# Designing a nanobody for a bacterial dehydratase

The target is a putative bacterial pterin-4-alpha-carbinolamine dehydratase.

Target sequence: MPETLNPQQFNDLDNWDVDEKGQKISRSFKFKDFKEAWAFMSKCADYAEKMDHHPEWSNVYNKVEVTLTTHDAGGLTQKDLHLAQAMNSFSG

Starting nanobody, numbered sequentially along the chain: QVQLVESGGGLVQPGGRLRLSCAASGFTLSKYLVQWYRQSPGTERELVAAIFPDNDDTDYGDSVKGRFTISRDNAKTTVYLEMNSLKPEDTATYYCSAIEGFSQYWGRGTQVTVSS

Predicted starting complex, target first:
Amino acid sequence: MPETLNPQQFNDLDNWDVDEKGQKISRSFKFKDFKEAWAFMSKCADYAEKMDHHPEWSNVYNKVEVTLTTHDAGGLTQKDLHLAQAMNSFSG
Amino acid sequence: QVQLVESGGGLVQPGGRLRLSCAASGFTLSKYLVQWYRQSPGTERELVAAIFPDNDDTDYGDSVKGRFTISRDNAKTTVYLEMNSLKPEDTATYYCSAIEGFSQYWGRGTQVTVSS
């Protein structure tokens, strides 16, 4: 089981919200159109698959809603932090 | 013009070490997510390591964790992959990639061969 991280370790992570229990982080991304949203999701999916850590997410047209948590750990882990950092890099 | 050039590949015996470099031409990598990938003939490209912008935090694929280290130089123009305890399974062409938003740049690759 990976170790959970303290919610404060996510304080420097741009534009992500930590839930009240410190167990999940979430962010809304908005793009120019569906094409850009899909391109973003495709890059995220490739990273997620290769690093074996996957988001809970949804897409409506140009918006992507993302929630990250590590179910097996019951909270936030370094995998959540790294996937969020990757998503920030892919979104611009 | 953004260009990436990999170097440092070669032939090494099992258990050996190599250091790969990914050098940016005409820009710094400070705001880029830089990744190393590898690919053997007939296989899908594998993500080996990543170094994140701003804080230089790192992530690794399971097959190389503990053996490989990614780092960025102080001038932030070069990213390194230190490869230790090399195995025949590490034989591949290694590529670096730099990502910012919708821009992604690739180098041409450098060959690493681990063989007795």

Every structure and effect described here comes from prediction, with no binding measurements behind it.

## CDR1 and CDR3

What happens when L33M and F102N are made together? In the starting design, our first reference, L33 in CDR1 rests against the target's A86, S89 and F90, while F102 in CDR3 lies against its F31, E36 and A39.

The modelled interaction gets much stronger, and this candidate becomes the reference. M33 keeps the same three neighbours, and N102 trades nonpolar packing for a hydrogen bond to the target's E36. A flexible methionine may fit better, or a polar residue may suit the acidic E36, but the pair cannot tell us which matters.

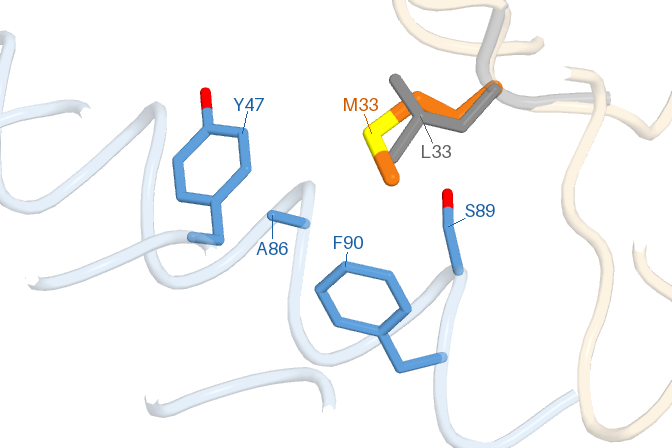
L33M beside target Y47, A86, S89 and F90, with the old side chain gray, the new one orange and the target blue. These views use one predicted model apiece and draw its polar contacts as dashes; the description keeps to bonds found in a majority of the models.

## CDR2 and its partners in CDR1 and CDR3

How do D59W and G101V fare? D59 in CDR2 hydrogen bonds to the target's Y47 and H82 and touches M51. The backbone of G101 in CDR3 bonds to the target's K43 and to the backbone of S89.

Together they greatly weaken the modelled interaction, leaving no reliable binding position. Tryptophan cannot accept hydrogen bonds as aspartate does, and valine restricts a backbone that glycine leaves flexible. Either could be responsible.

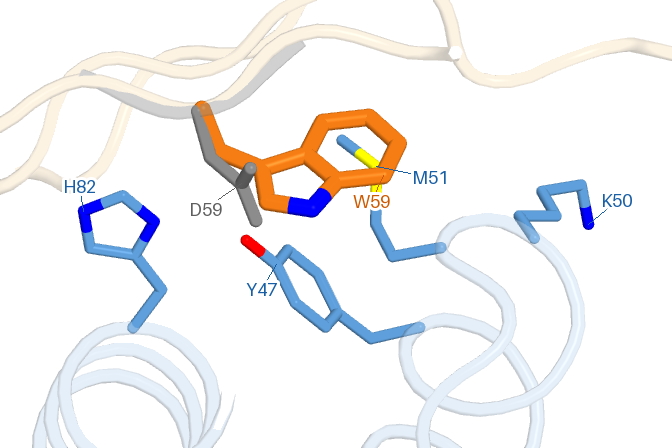
D59W in an overlay of the two designs, with target Y47, K50, M51 and H82.

What about F52I alone? This CDR2 phenylalanine sits against the target's Y47, H82, Q85 and A86.

The modelled interaction becomes far weaker, and the nanobody's placement is uncertain. Isoleucine is hydrophobic too, so the site probably needs the reach and flat face of the ring.

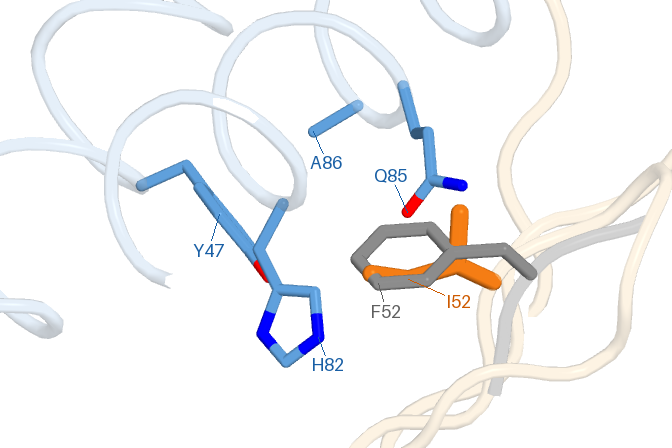
F52I with target Y47, H82, Q85 and A86.

Next, what do D57H and D59P do? Both CDR2 aspartates hydrogen bond to the target's H82, and D59 also bonds to Y47.

The result is a much weaker modelled interaction with no dependable arrangement. Both carboxylates near H82 are gone, and proline may also distort the backbone, though these effects cannot be separated.

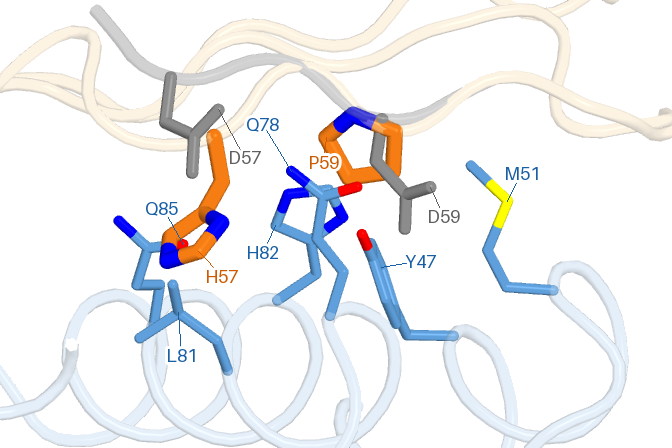
D57H and D59P in an overlay, with target Y47, M51, Q78, L81, H82 and Q85.

Where does pairing M33L with N55K lead? M33 covers the target's A86, S89 and F90, and N55 in CDR2 hydrogen bonds to its Q85.

The modelled interaction weakens, so the reference stands. The restored leucine touches the same three residues, while K55 forms a salt bridge with the target's D12 in place of the Q85 bond. That new charge pair evidently does not offset the cost of losing the methionine, the asparagine or both.

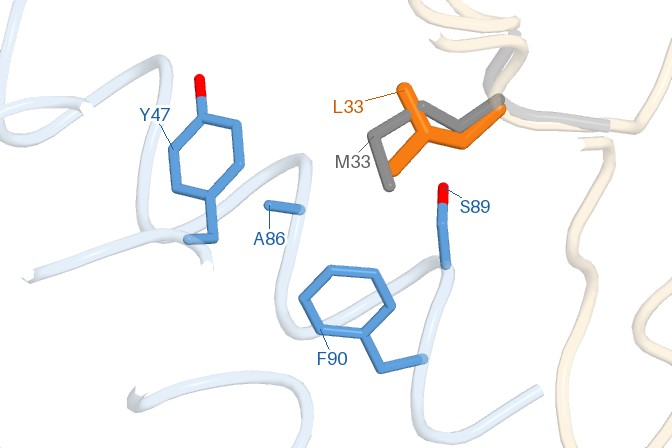
M33L with target Y47, A86, S89 and F90.

What is the effect of T58P? T58 lies between the two CDR2 aspartates and hydrogen bonds to the target's H82 through its backbone.

Here the modelled interaction gets stronger, and P58 joins the reference. The proline itself only grazes H82, but the binder's D57 now touches and hydrogen bonds to the target's Q78, and the binder's A50 meets target Y47. Proline restricts backbone rotation, so it may hold its neighbours in a useful shape.

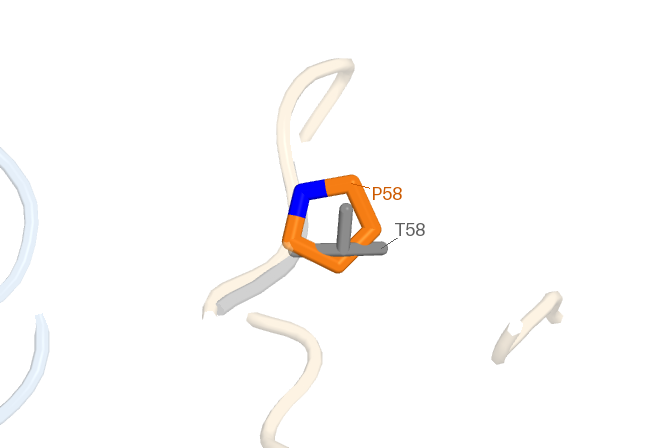
A close-up of T58P, with no target residue near enough to be drawn.

## CDR3 and nearby CDR1

What does N102F, a return to the starting residue, do now? In the current reference, N102 only brushes the target's E36 and K43.

The modelled interaction is far weaker, and the nanobody docks differently, with F102 against the target's Q9, F10 and L81. The exposed ring may favor a competing hydrophobic patch. Since the starting design carried F102 without reaching that patch, the effect probably depends on the surrounding sequence.

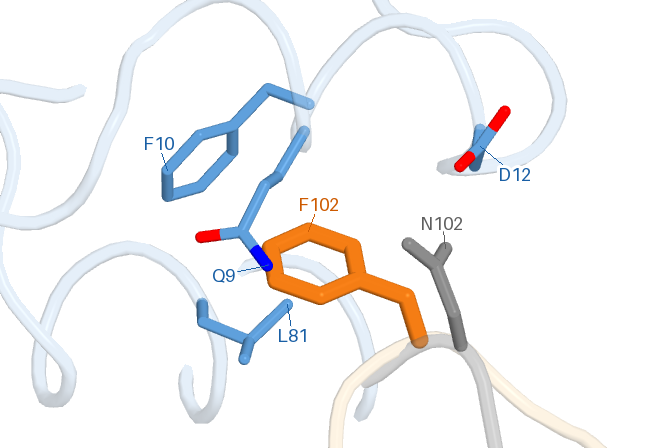
N102F with the two binders superimposed, showing target Q9, F10, D12 and L81.

How does the design respond to Q35Y and G101P? The binder's Q35 makes glancing contact with target Y47 and F90, while G101 makes its backbone bonds to target K43 and S89.

This pair leaves the modelled interaction much weaker and the docking unresolved. Proline has no backbone NH to donate and may bend the loop away, while tyrosine could crowd the interface. Neither change is tested alone.

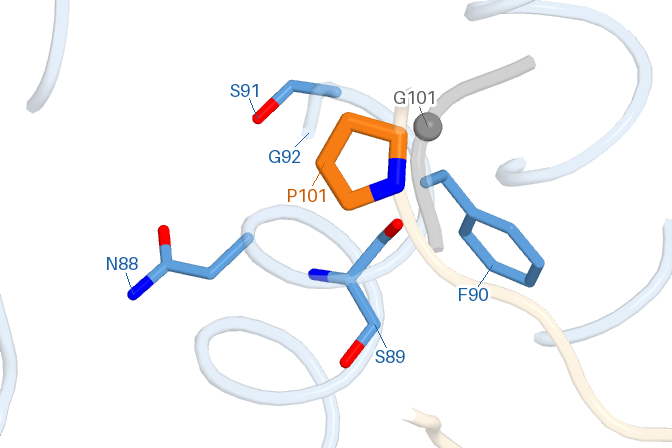
G101P in an overlay, with target N88, S89, F90, S91 and G92.

## Positions 57, 59 and 33

What if each aspartate grows by one carbon, through D57E and D59E? D57 hydrogen bonds to the target's Q78 and H82. D59 bonds to its Y47 and H82 and touches M51.

Although the charges are unchanged, the modelled interaction weakens sharply. E57 keeps only a backbone bond to H82. E59 still bonds to H82 but loses Y47 and M51, and the binder's A50 also parts from Y47. Side-chain length seems to matter at one or both positions, presumably because it sets where the carboxylate lands.

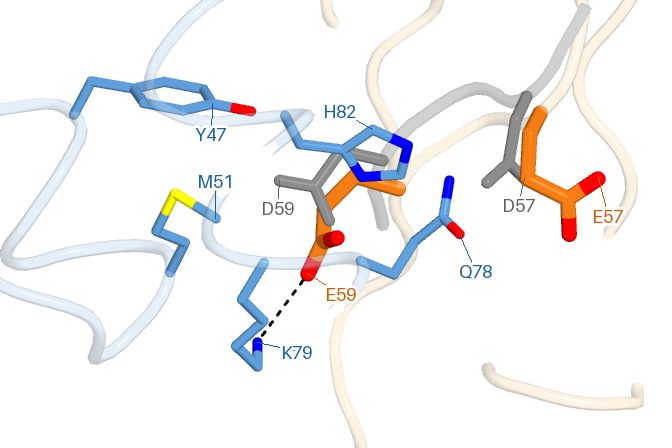
D57E and D59E with target Y47, M51, Q78, K79 and H82.

How does M33F play out? The methionine lies against the target's A86, S89 and F90.

A large drop in the modelled interaction follows, and no convincing complex emerges. Leucine and methionine both fit here, which suggests a space that accepts an aliphatic chain but is too tight for a rigid ring.

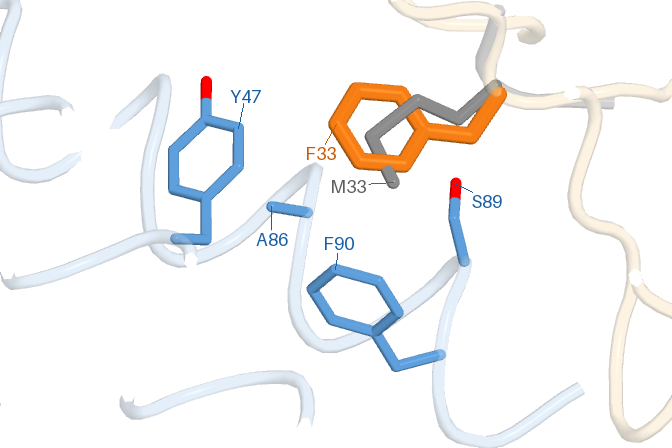
M33F in an overlay, with target Y47, A86, S89 and F90.

## CDR2 and CDR3 along the target's C-terminal end

What comes of D54G with E100Y? D54 in CDR2 has no consistent contact with the target, and E100 in CDR3 lightly touches its S89 and G92.

The modelled interaction strengthens, and both changes enter the reference. G54 still makes no steady contact, while Y100 settles against G92, the target's last residue. The binder's N55 and D57 both bond to target Q85, although the D57 contacts with Q78 and the A50 contact with Y47 disappear. The ring may add useful packing, or glycine may let CDR2 adjust, so the credit stays with the pair.

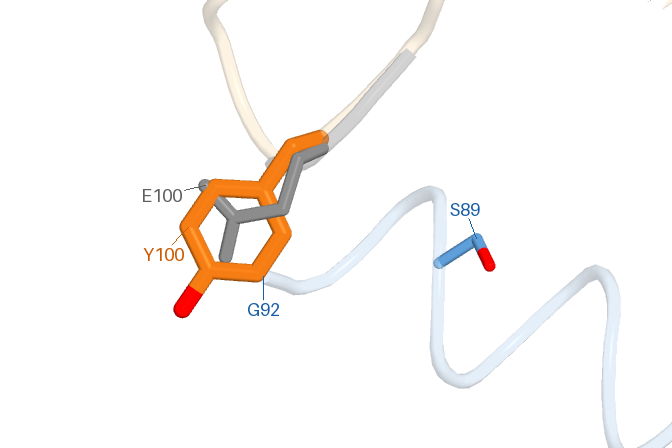
E100Y with target S89 and G92.

What do D57W and P58I bring? D57 now hydrogen bonds to the target's H82 and Q85, and P58 bonds to H82 through its backbone.

The modelled interaction gets much weaker, without a trustworthy binding position. A bulky tryptophan is probably a poor substitute in this polar network, and isoleucine gives up proline's constraint at the same time.

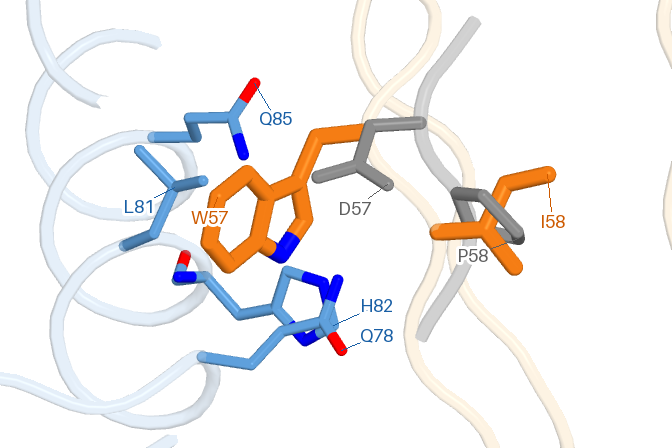
D57W and P58I in an overlay, with target Q78, L81, H82 and Q85.

And what of D57S and P58T at the same two positions? They replace the aspartate that links target H82 and Q85 and the proline whose backbone meets H82.

The modelled interaction is weaker, and the reference is kept. S57 bonds to Q85 but not H82, T58 retains the backbone bond, and the binder's N55 loses Q85. Small polar residues seem to preserve part of the network. Since T58 has already trailed proline, serine cannot take all the blame.

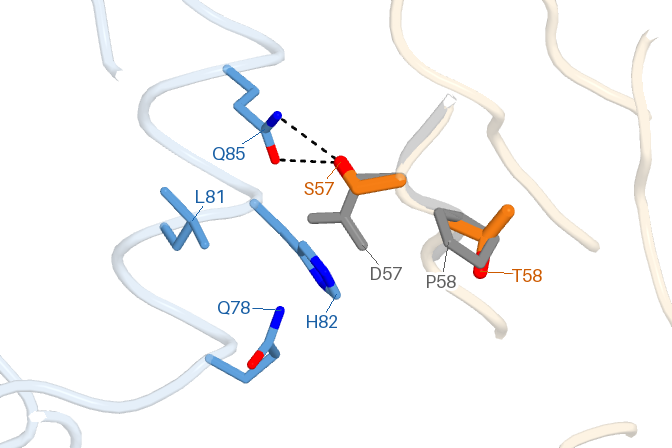
D57S and P58T with target Q78, L81, H82 and Q85.

What happens if the CDR3 tyrosine moves along one place, through Y100S and G101Y? Y100 rests on the target's G92, and G101 supplies the backbone bonds to its K43 and S89.

The modelled interaction falls off steeply, and the nanobody finds no clear seat. Losing the ring at 100 may contribute. Still, every candidate that replaces G101 fares this way, hinting that its close backbone approach leaves little room for a side chain.

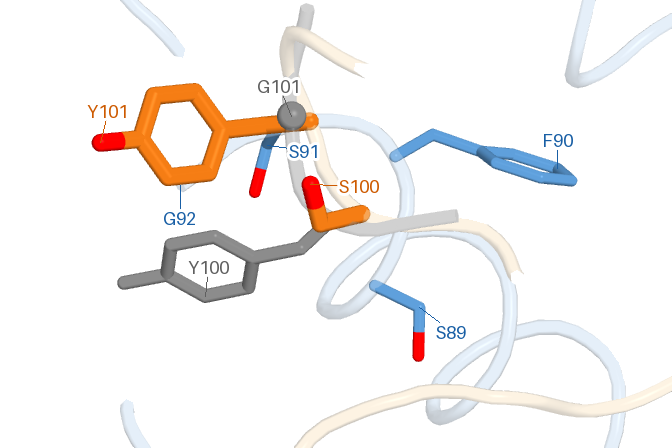
Y100S and G101Y with target S89, F90, S91 and G92.

## The polar side chains of CDR2

What does D59L do by itself? The aspartate hydrogen bonds to the target's Y47 and H82 while lying against M51.

This single change makes the modelled interaction far weaker and leaves the complex ill defined. Leucine has a similar branched shape but no polar side-chain atoms, which points to the carboxylate and its hydrogen bonds as the important feature.

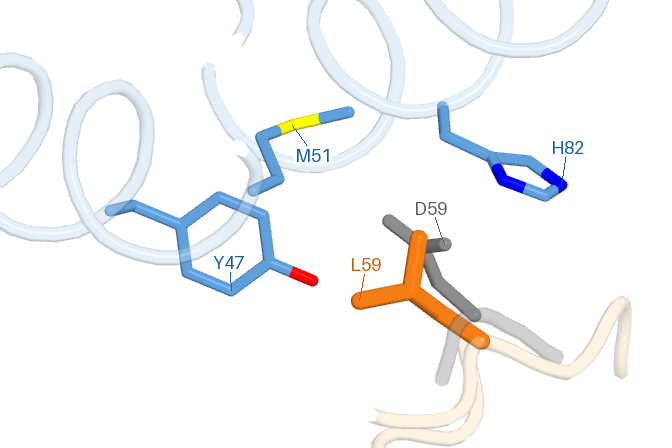
D59L in an overlay, with target Y47, M51 and H82.

How does N55I compare? The asparagine's contact is a hydrogen bond to the target's Q85.

The modelled interaction gets weaker. I55 touches the target's D12, L13 and Q85, and the binder's D57 shifts from Q85 to Q78 while adding a backbone bond to H82. Both bonds to Q85 are lost, and the extra contacts apparently do not compensate.

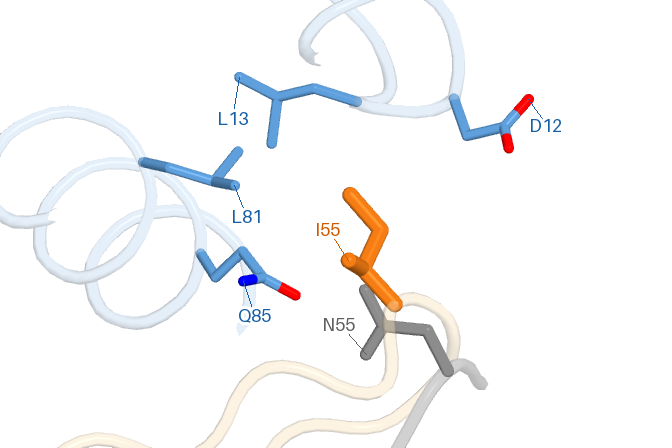
N55I with target D12, L13, L81 and Q85.

## What this target wants

The best design comes from the D54G and E100Y candidate and carries L33M, D54G, T58P, E100Y and F102N. Its modelled interaction is much stronger than that of the start, and its interface is predicted with confidence.

Final sequence: QVQLVESGGGLVQPGGRLRLSCAASGFTLSKYMVQWYRQSPGTERELVAAIFPGNDDPDYGDSVKGRFTISRDNAKTTVYLEMNSLKPEDTATYYCSAIYGNSQYWGRGTQVTVSS

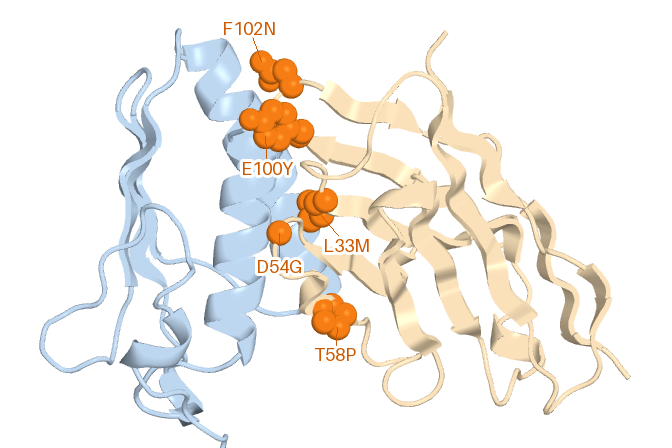
The final complex, with the target pale blue, the binder pale orange and the changed side chains as orange spheres.

The predictions favor short polar side chains facing the target's Y47, H82 and Q85: the binder's N55, D57 and D59, with proline at 58 probably steadying them. Making 55 or 59 hydrophobic, or lengthening both aspartates, weakens the modelled interaction.

Beside this network, they favor the binder's aromatic F52 over target H82, Q85 and A86, and an aliphatic residue at 33 against target A86, S89 and F90. The binder's I99 also meets F90, while its framework Y37 touches target K50 and its L47 covers target Y47, K50 and M51. These three positions remain untested.

In CDR3, the predictions favor keeping G101 for its backbone bonds to target K43 and S89, although it is never changed alone. Asparagine is preferred to phenylalanine at 102 despite making little contact, and Y100 is favored in combination with G54 in CDR2. The main things to avoid are phenylalanine at 33 or 102, loss of the ring at 52, a side chain at 101, and trading the hydrogen bonds around H82 and Q85 for hydrophobic bulk.